The target was a RICIN domain-containing protein from Streptomyces.

Target sequence: MQHGRTRQRSRHRRPRRQLNRNSAKCADVWYASTADGAAVNSGNCNAGANQQWVPTAVGSNYELVNVNSGKCLQISGASTADGAVAVQSTCTGASHQLWTKTAVIGGYVTFTNINSGKCLEVAGASTANGAALDQASCSAGTNQQWMIV

Starting nanobody (VHH), numbered sequentially along the chain: QVQLVESGGGLVQAGGSLRLSCAASGRTSSIYVVGWFRQAPGKEREFVAAIVWRSGLTYYADSVKGRFTISRDNAKNTVYLQMNSLKPEDTAVYYCAAAKEGKVGPDPGGFDYWGQGTQVTVSS

Here is the predicted structure of the unmutated complex.
């Protein structure tokens, strides 16, 4: 009987991209930059490592670590304001680089920034390629809901 | 520093094609990404397409995806924008732009070097 250890599925892409529920686009470190402060935008989903994020536990919270750069998703300048943009930066463990996940219906999650208490979103519920990611007061908006794909 | 010179603009009927060229000269080793932007009268300059210089990774505005193709000829330090299935709403001055690696994103404020622009007019 030739059953057993056929693990060939491990050669396919693992889900690592953060797909936005509203736009069906992915969180993308724009132009695959490795620089601190590089923008994280909503981009047409692809296989690029710049769209891949590894959740890494820090206590009860998470860093979201970009596969291409090794850097963390953060809110620029540790701002607490609505509309403050998401960028990548060297991981430090600071609260503006830390997120809690909260499950919502349909297999999606929200990410709440520890520093601000606000939710990661695609700004203005835009569906455009290149739209900014920012934070805003948490709502039921599907532009604040993400699924790993 | 870096100089960018666009060419290939002109008048074309809807459904037609044009190819824009952007020739880069000067300290081209500092270029990380080259993009095309366009500006119609009374509108803000908007992103069209970009190519990451070394990797060839491409980005497109939704309004042009599937119709426009950005490419690079390494031997000529030239970036091309092939524009197919042109529509009257594509009428604009097209600008080539280049940026160093850093905080550059889709908006024009992140680009360090600009050409002077080439007019594209698509008639019905």
């Amino acid at each position: 009987m030739q059953h057993g250890r056929t693990r060939q599925r491990s050669r396919h892409r693992r889900p690592r991209r953060q797909l936005n529920r509203n736009s069906a686009k992915c969180a993308d470190v724009w132009y695959a930059s490795t620089a601190d402060g590089a923008a994280v935008n909503s981009g047409n989903c692809n296989a690029g490592a710049n769209q891949q994020w590894v959740p890494t536990a820090v206590g009860s919270n998470y860093e979201l670590v970009n596969v291409n750069s090794g850097k963390c998703l953060q809110i620029s300048g540790a701002s607490t304001a609505d509309g403050a943009v998401a960028v990548q930066s060297t991981c430090t463990g600071a609260s503006h680089q830390l997120w809690t996940k909260t499950a919502v219906i349909g297999g999606y999650v929200t990410f709440t920034n520890i520093n601000s208490g606000k939710c990661l979103e695609v700004a203005g519920a835009s569906t455009a390629n290149g739209a900014a990611l920012d934070q805003a007061s948490c709502s039921a908006g599907t532009n604040q809901q993400w699924m790993i794909v | 520093q870096v100089q960018l010179v666009e060419s290939g603009g002109g008048l074309v009927q809807a459904g037609g094609s044009l190819r824009l060229s952007c020739a880069a000269s000067g300290r081209t080793s500092s270029i990380y990404v080259v993009g095309w932007f366009r500006q119609a009268p009374g509108k803000e300059r908007e992103f069209v397409a970009a190519i990451v210089w070394r990797s060839g990774l491409t980005y497109y505005a939704d309004s042009v995806k599937g119709r426009f193709t950005i490419s690079r000829d390494n031997a000529k330090n030239t970036v091309y924008l092939q524009m197919n299935s042109l529509k009257p709403e594509d009428t604009a001055v097209y600008y080539c732009a280049a940026a160093k690696e850093g905080k550059v994103g889709p908006d024009p404020g992140g680009f360090d070097y600009w050409g002077q622009g080439t007019q594209v007019t698509v008639s019905s």

All structures and outcomes here were computational predictions, and none was checked by experiment.

The first design, A50L+G102R, changed the binder's CDR2 Ala50, which lay against target Tyr31, and CDR3 Gly102, whose backbone hydrogen-bonded to target Ser33. It underperformed the starting sequence, the initial reference, by a wide margin in silico. No reliable binding mode emerged, possibly because the larger side chains crowded a close-fitting surface.

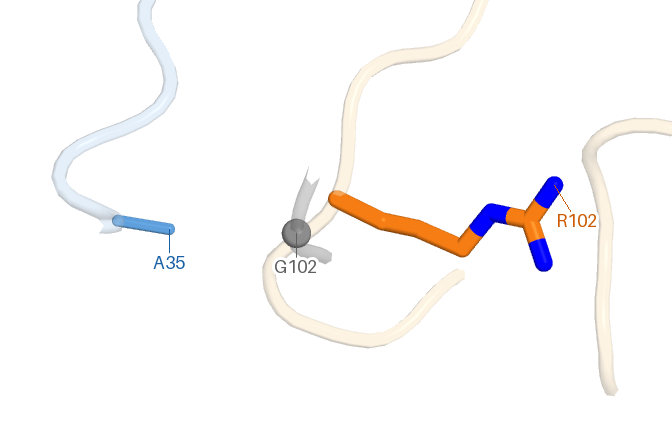
G102R is shown near target Ala35, with the old side chain gray, the new one orange and target residues blue. Only one of the repeated predictions is pictured each time, with dashes for its possible hydrogen bonds; the text goes by what most predictions agree on, which may be fewer bonds.

In K100T+V104G, both substitutions fell in CDR3, where Lys100 had no steady target contact and Val104 rested on target Tyr31. This design also underperformed heavily in silico and could not be placed with confidence. Glycine may have loosened the loop, although an indirect effect of Thr100 was also possible.

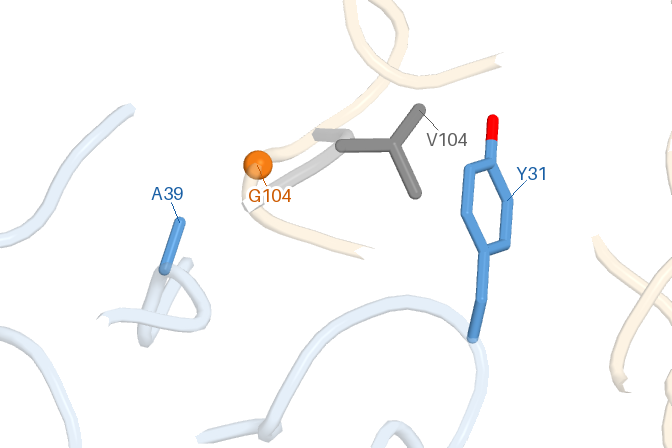
V104G is shown with target Tyr31 and Ala39.

G105I+F111I replaced two CDR3 residues that met target Tyr31, Gly105 through a backbone hydrogen bond and Phe111 through side-chain packing. In silico, the pair severely underperformed the reference, leaving the complex undefined. Branched isoleucine plausibly suited neither a position that had held glycine nor one where two aromatic rings had met.

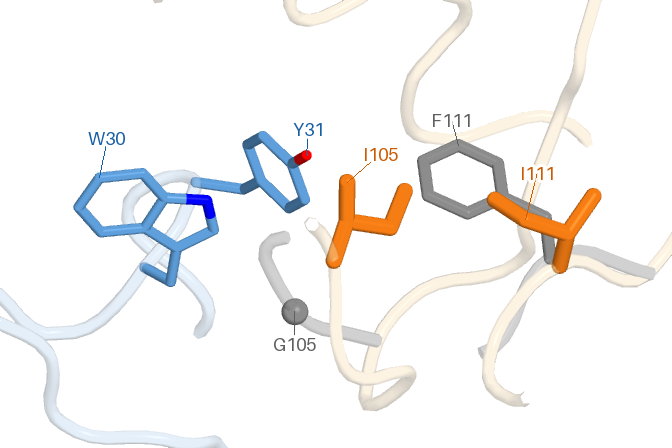
G105I+F111I is overlaid on the earlier pose, with target Trp30 and Tyr31.

L57F+G102R altered CDR2 Leu57, which only grazed target Tyr31, Ala32 and Asn50, and again Gly102, the backbone partner of target Ser33. The design greatly underperformed in silico and had no dependable pose. Its resemblance to the first design cast suspicion on the long, charged Arg102, without clearing Phe57.

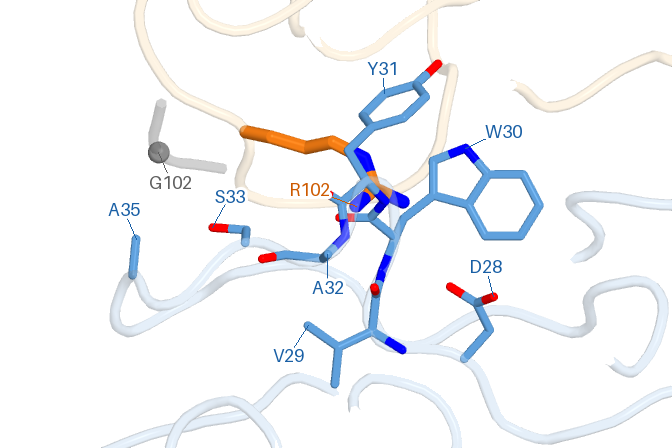
G102R is overlaid on the earlier pose, with target Asp28 through Ser33 and Ala35.

L57Y+P106Q combined another substitution of the lightly engaged Leu57 with one at CDR3 Pro106, which sat against target Trp30, Asn41 and Gly130. It underperformed sharply in silico, and its placement was uncertain. Proline both restrains a loop and stacks well on tryptophan, and flexible, polar glutamine probably reproduced neither property.

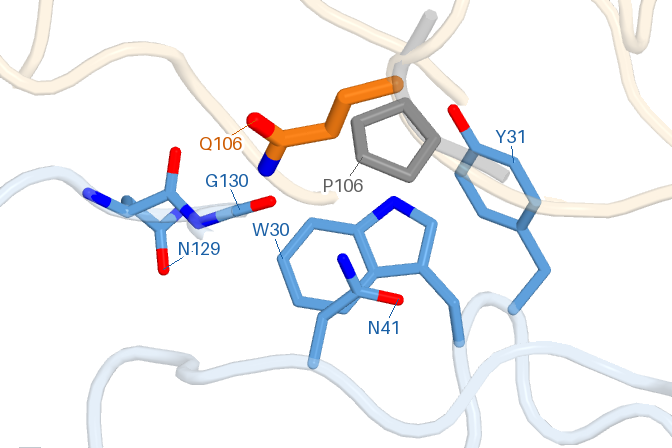
P106Q is overlaid on the earlier pose, with target Trp30, Tyr31, Asn41, Asn129 and Gly130.

L57V+P106A put smaller residues at the same two binder positions, one skimming target Tyr31 and the other lying on target Trp30. Once more the design far underperformed the reference in silico, with no credible complex. Because large and small replacements fared alike, loss of the proline ring was a plausible common cause, though Leu57 changed both times.

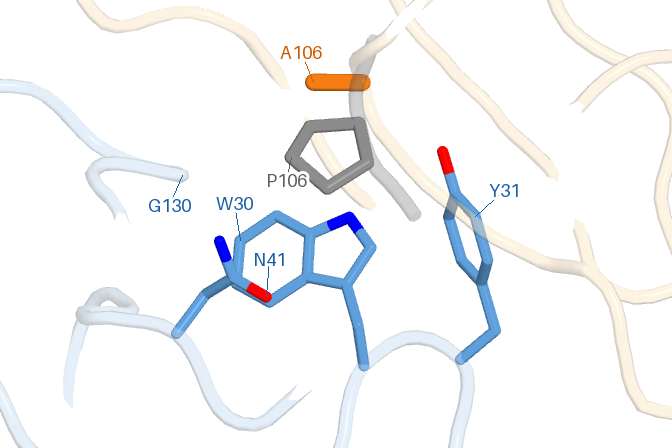
P106A is overlaid on the earlier pose, with target Trp30, Tyr31, Asn41 and Gly130.

S55M+V104Y changed CDR2 Ser55, which had no consistent target contact, and Val104, which leaned on target Tyr31. It outperformed the reference in silico and replaced it. Met55 reached target Ala32, whereas Tyr104 gave up the Tyr31 contact and only brushed target Ala39. Binder Lys103 gained packing with target Ala38 and a backbone-to-backbone hydrogen bond with Ala39, while binder Glu101 lost its hydrogen bonds to target Thr34. The new nonpolar contact or the resettled CDR3 may have helped, but neither substitution was tested alone.

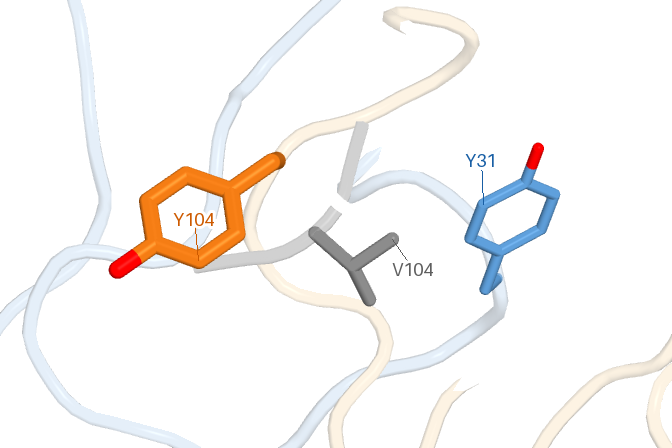
V104Y is shown with target Tyr31.

On that background, V34T+K103L altered CDR1 Val34, which had no steady target contact, and CDR3 Lys103, which lay along target Ala35, Gly37 and Ala38 and bonded to the Ala39 backbone. The design outperformed its parent in silico and became the reference, carrying both substitutions forward. Thr34 likewise made no steady contact, and Leu103 kept only the Ala38 packing and the Ala39 bond. Leucine might have suited this alanine-rich patch better than a charged residue, but the contacts alone did not explain the gain.

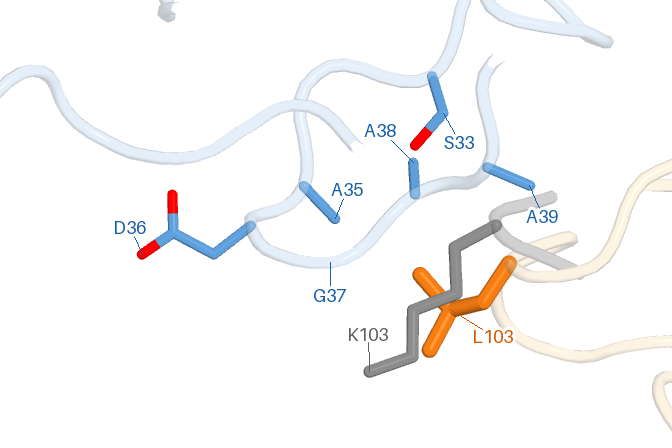
K103L is shown with target Ser33, Ala35, Asp36, Gly37, Ala38 and Ala39.

G105L+P106S replaced the adjacent CDR3 residues Gly105, hydrogen-bonded to target Tyr31, and Pro106, seated against target Trp30 and Gly130. It underperformed the new reference by a large margin in silico, yielding no trustworthy pose. The glycine-proline pair probably set a local backbone shape that other residues could not readily adopt.

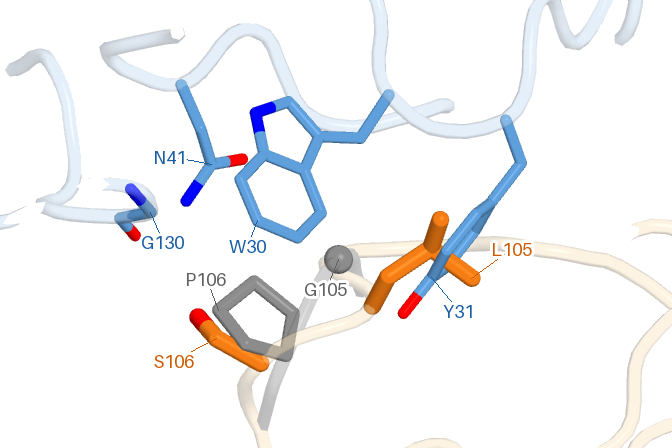
G105L+P106S is overlaid on the earlier pose, with target Trp30, Tyr31, Asn41 and Gly130.

Y59D+F111L removed two aromatic binder residues. CDR2 Tyr59 had hydrogen-bonded to target Asp28, Asn50 and the Tyr31 backbone while contacting Trp30 and Tyr31, and Phe111 had abutted target Tyr31. In silico the result underperformed badly, and no binding mode was resolved. Aspartate was probably too short to span those partners and may have been repelled by target Asp28, while leucine offered no ring for Tyr31.

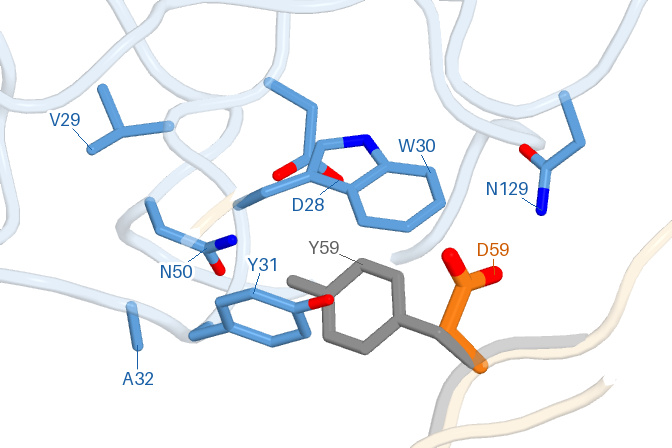
Y59D is overlaid on the earlier pose, with target Asp28 through Ala32, Asn50 and Asn129.

Y32I+G102W changed CDR1 Tyr32, which hydrogen-bonded to the backbone of target Tyr31, and Gly102, by then only in light contact with target Trp30 and Tyr31. This combination strongly underperformed in silico and lacked a reliable pose. Isoleucine had no hydroxyl for that bond, and tryptophan, like arginine earlier, may have been too bulky at position 102.

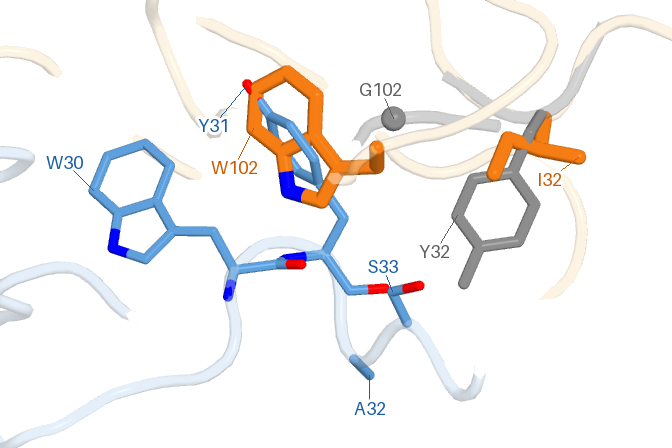
Y32I+G102W is overlaid on the earlier pose, with target Trp30, Tyr31, Ala32 and Ser33.

Y32K+F111P substituted two binder neighbors of target Tyr31: Tyr32, bonded to its backbone, and Phe111, pressed against it. The design underperformed drastically in silico, with its position on the target unresolved. Lysine could donate a hydrogen bond but lacked a rigid ring to aim it, and proline may have distorted the base of CDR3.

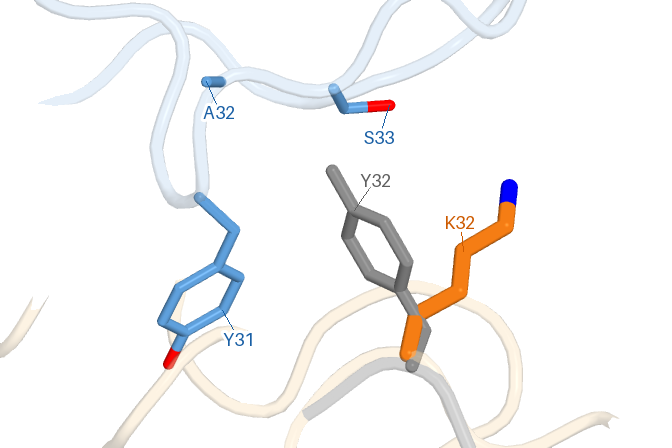
Y32K is overlaid on the earlier pose, with target Tyr31, Ala32 and Ser33.

Y32D+Y59N exchanged two binder tyrosines that both bonded to the target Tyr31 backbone, with Tyr59 also engaging target Asp28, Trp30 and Asn50. It fell far behind, underperforming the reference in silico without a well-defined complex. Polarity alone appeared insufficient, perhaps because these short side chains lacked tyrosine's reach and flat surface.

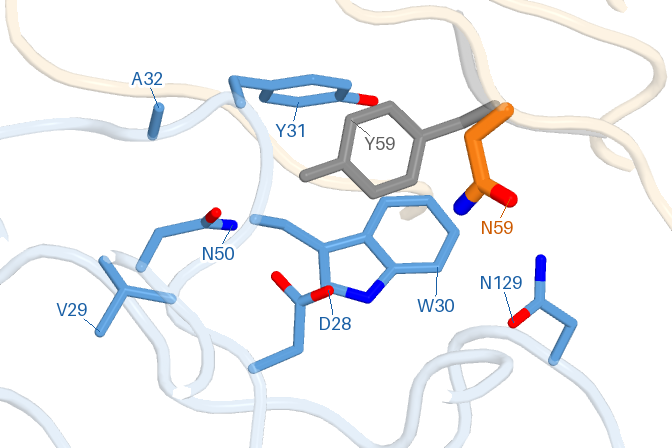
Y59N is overlaid on the earlier pose, with target Asp28 through Ala32, Asn50 and Asn129.

V52A+Y104R altered CDR2 Val52, which contacted target Tyr31, and Tyr104, which skimmed target Ala39. The design markedly underperformed in silico, although it retained a modelled pose. Ala52 scarcely reached Tyr31, and Arg104 only grazed target Trp30 and Ala39. Binder Leu57 lost its packing with Tyr31, while binder Tyr32 gained contact with target Tyr31 and Ser33. A looser nonpolar pocket around Tyr31 was one likely cause, and the added charge could also have contributed.

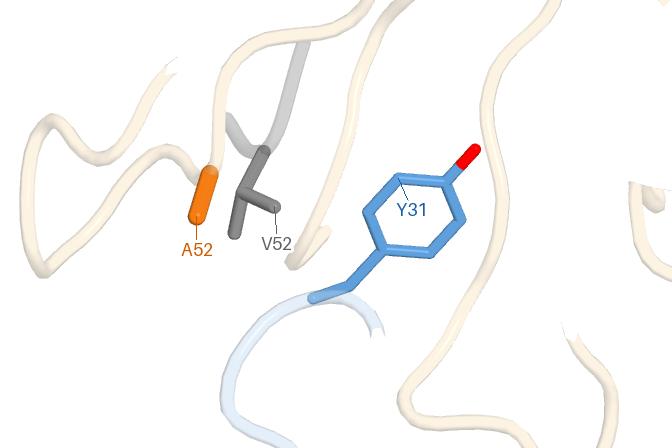
V52A is shown with target Tyr31.

V52R+M55S changed Val52, beside target Tyr31, and returned Met55, which covered target Ala32, to serine. In silico it underperformed the reference by a wide gap and could not be reliably positioned. The starting design had adopted a pose with Ser55, so suspicion fell mainly on a large, charged arginine in the nonpolar pocket.

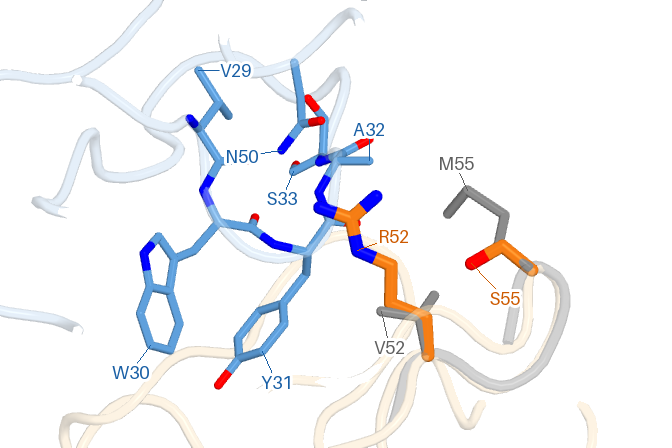
V52R+M55S is overlaid on the earlier pose, with target Val29 through Ser33 and Asn50.

A50Y+F111I replaced binder Ala50 and Phe111, both in contact with target Tyr31. The design underperformed severely in silico, with no convincing binding mode. Tyrosine at position 50, like leucine before it, may have taken space needed by the target ring, though the loss of Phe111 could equally have been responsible.

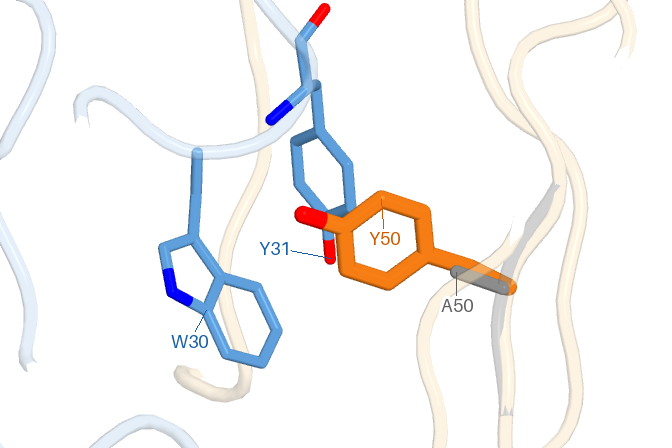
A50Y is overlaid on the earlier pose, with target Trp30 and Tyr31.

The best design overall was V34T+S55M+K103L+V104Y, which far outperformed the starting nanobody in silico and had a confidently predicted interface.

Final sequence: QVQLVESGGGLVQAGGSLRLSCAASGRTSSIYVTGWFRQAPGKEREFVAAIVWRMGLTYYADSVKGRFTISRDNAKNTVYLQMNSLKPEDTAVYYCAAAKEGLYGPDPGGFDYWGQGTQVTVSS

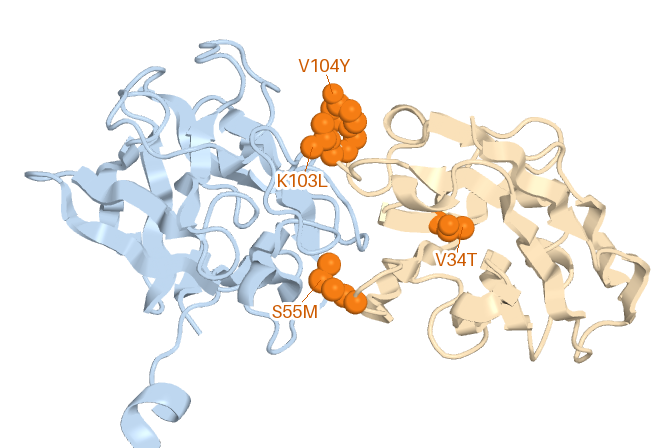
The final complex is shown with the target pale blue, the binder pale orange and side chains that differ from the start as orange spheres.

The predictions favored a binder that enclosed target Tyr31. Binder Val33, Ala50, Val52, Leu57 and Phe111 supplied its nonpolar surroundings, apparently best with a small residue at 50, a compact branched one at 52 and an aromatic ring at 111. Binder Tyr32, Tyr59 and the Gly105 backbone provided hydrogen bonds to it, and Tyr59 also linked target Asp28 and Asn50. Target Trp30 was met by the rings of binder Phe47, Tyr59 and Pro106. In the binder framework, Asp62 formed a salt bridge with target Lys25 and, with the Tyr60 backbone, bonded to target Asn129, although these positions were never varied.

Predicted gains came at the edges of this core, in designs with nonpolar Met55 on target Ala32 and Leu103 on target Ala38, accompanied by Tyr104 and Thr34. The predictions disfavored designs that added bulk at binder positions 50, 102 or 105, shrank or charged position 52, put glycine or arginine at 104, or removed the rings of Tyr32, Tyr59, Pro106 or Phe111. Because substitutions always came in pairs, each single-position preference remained an inference.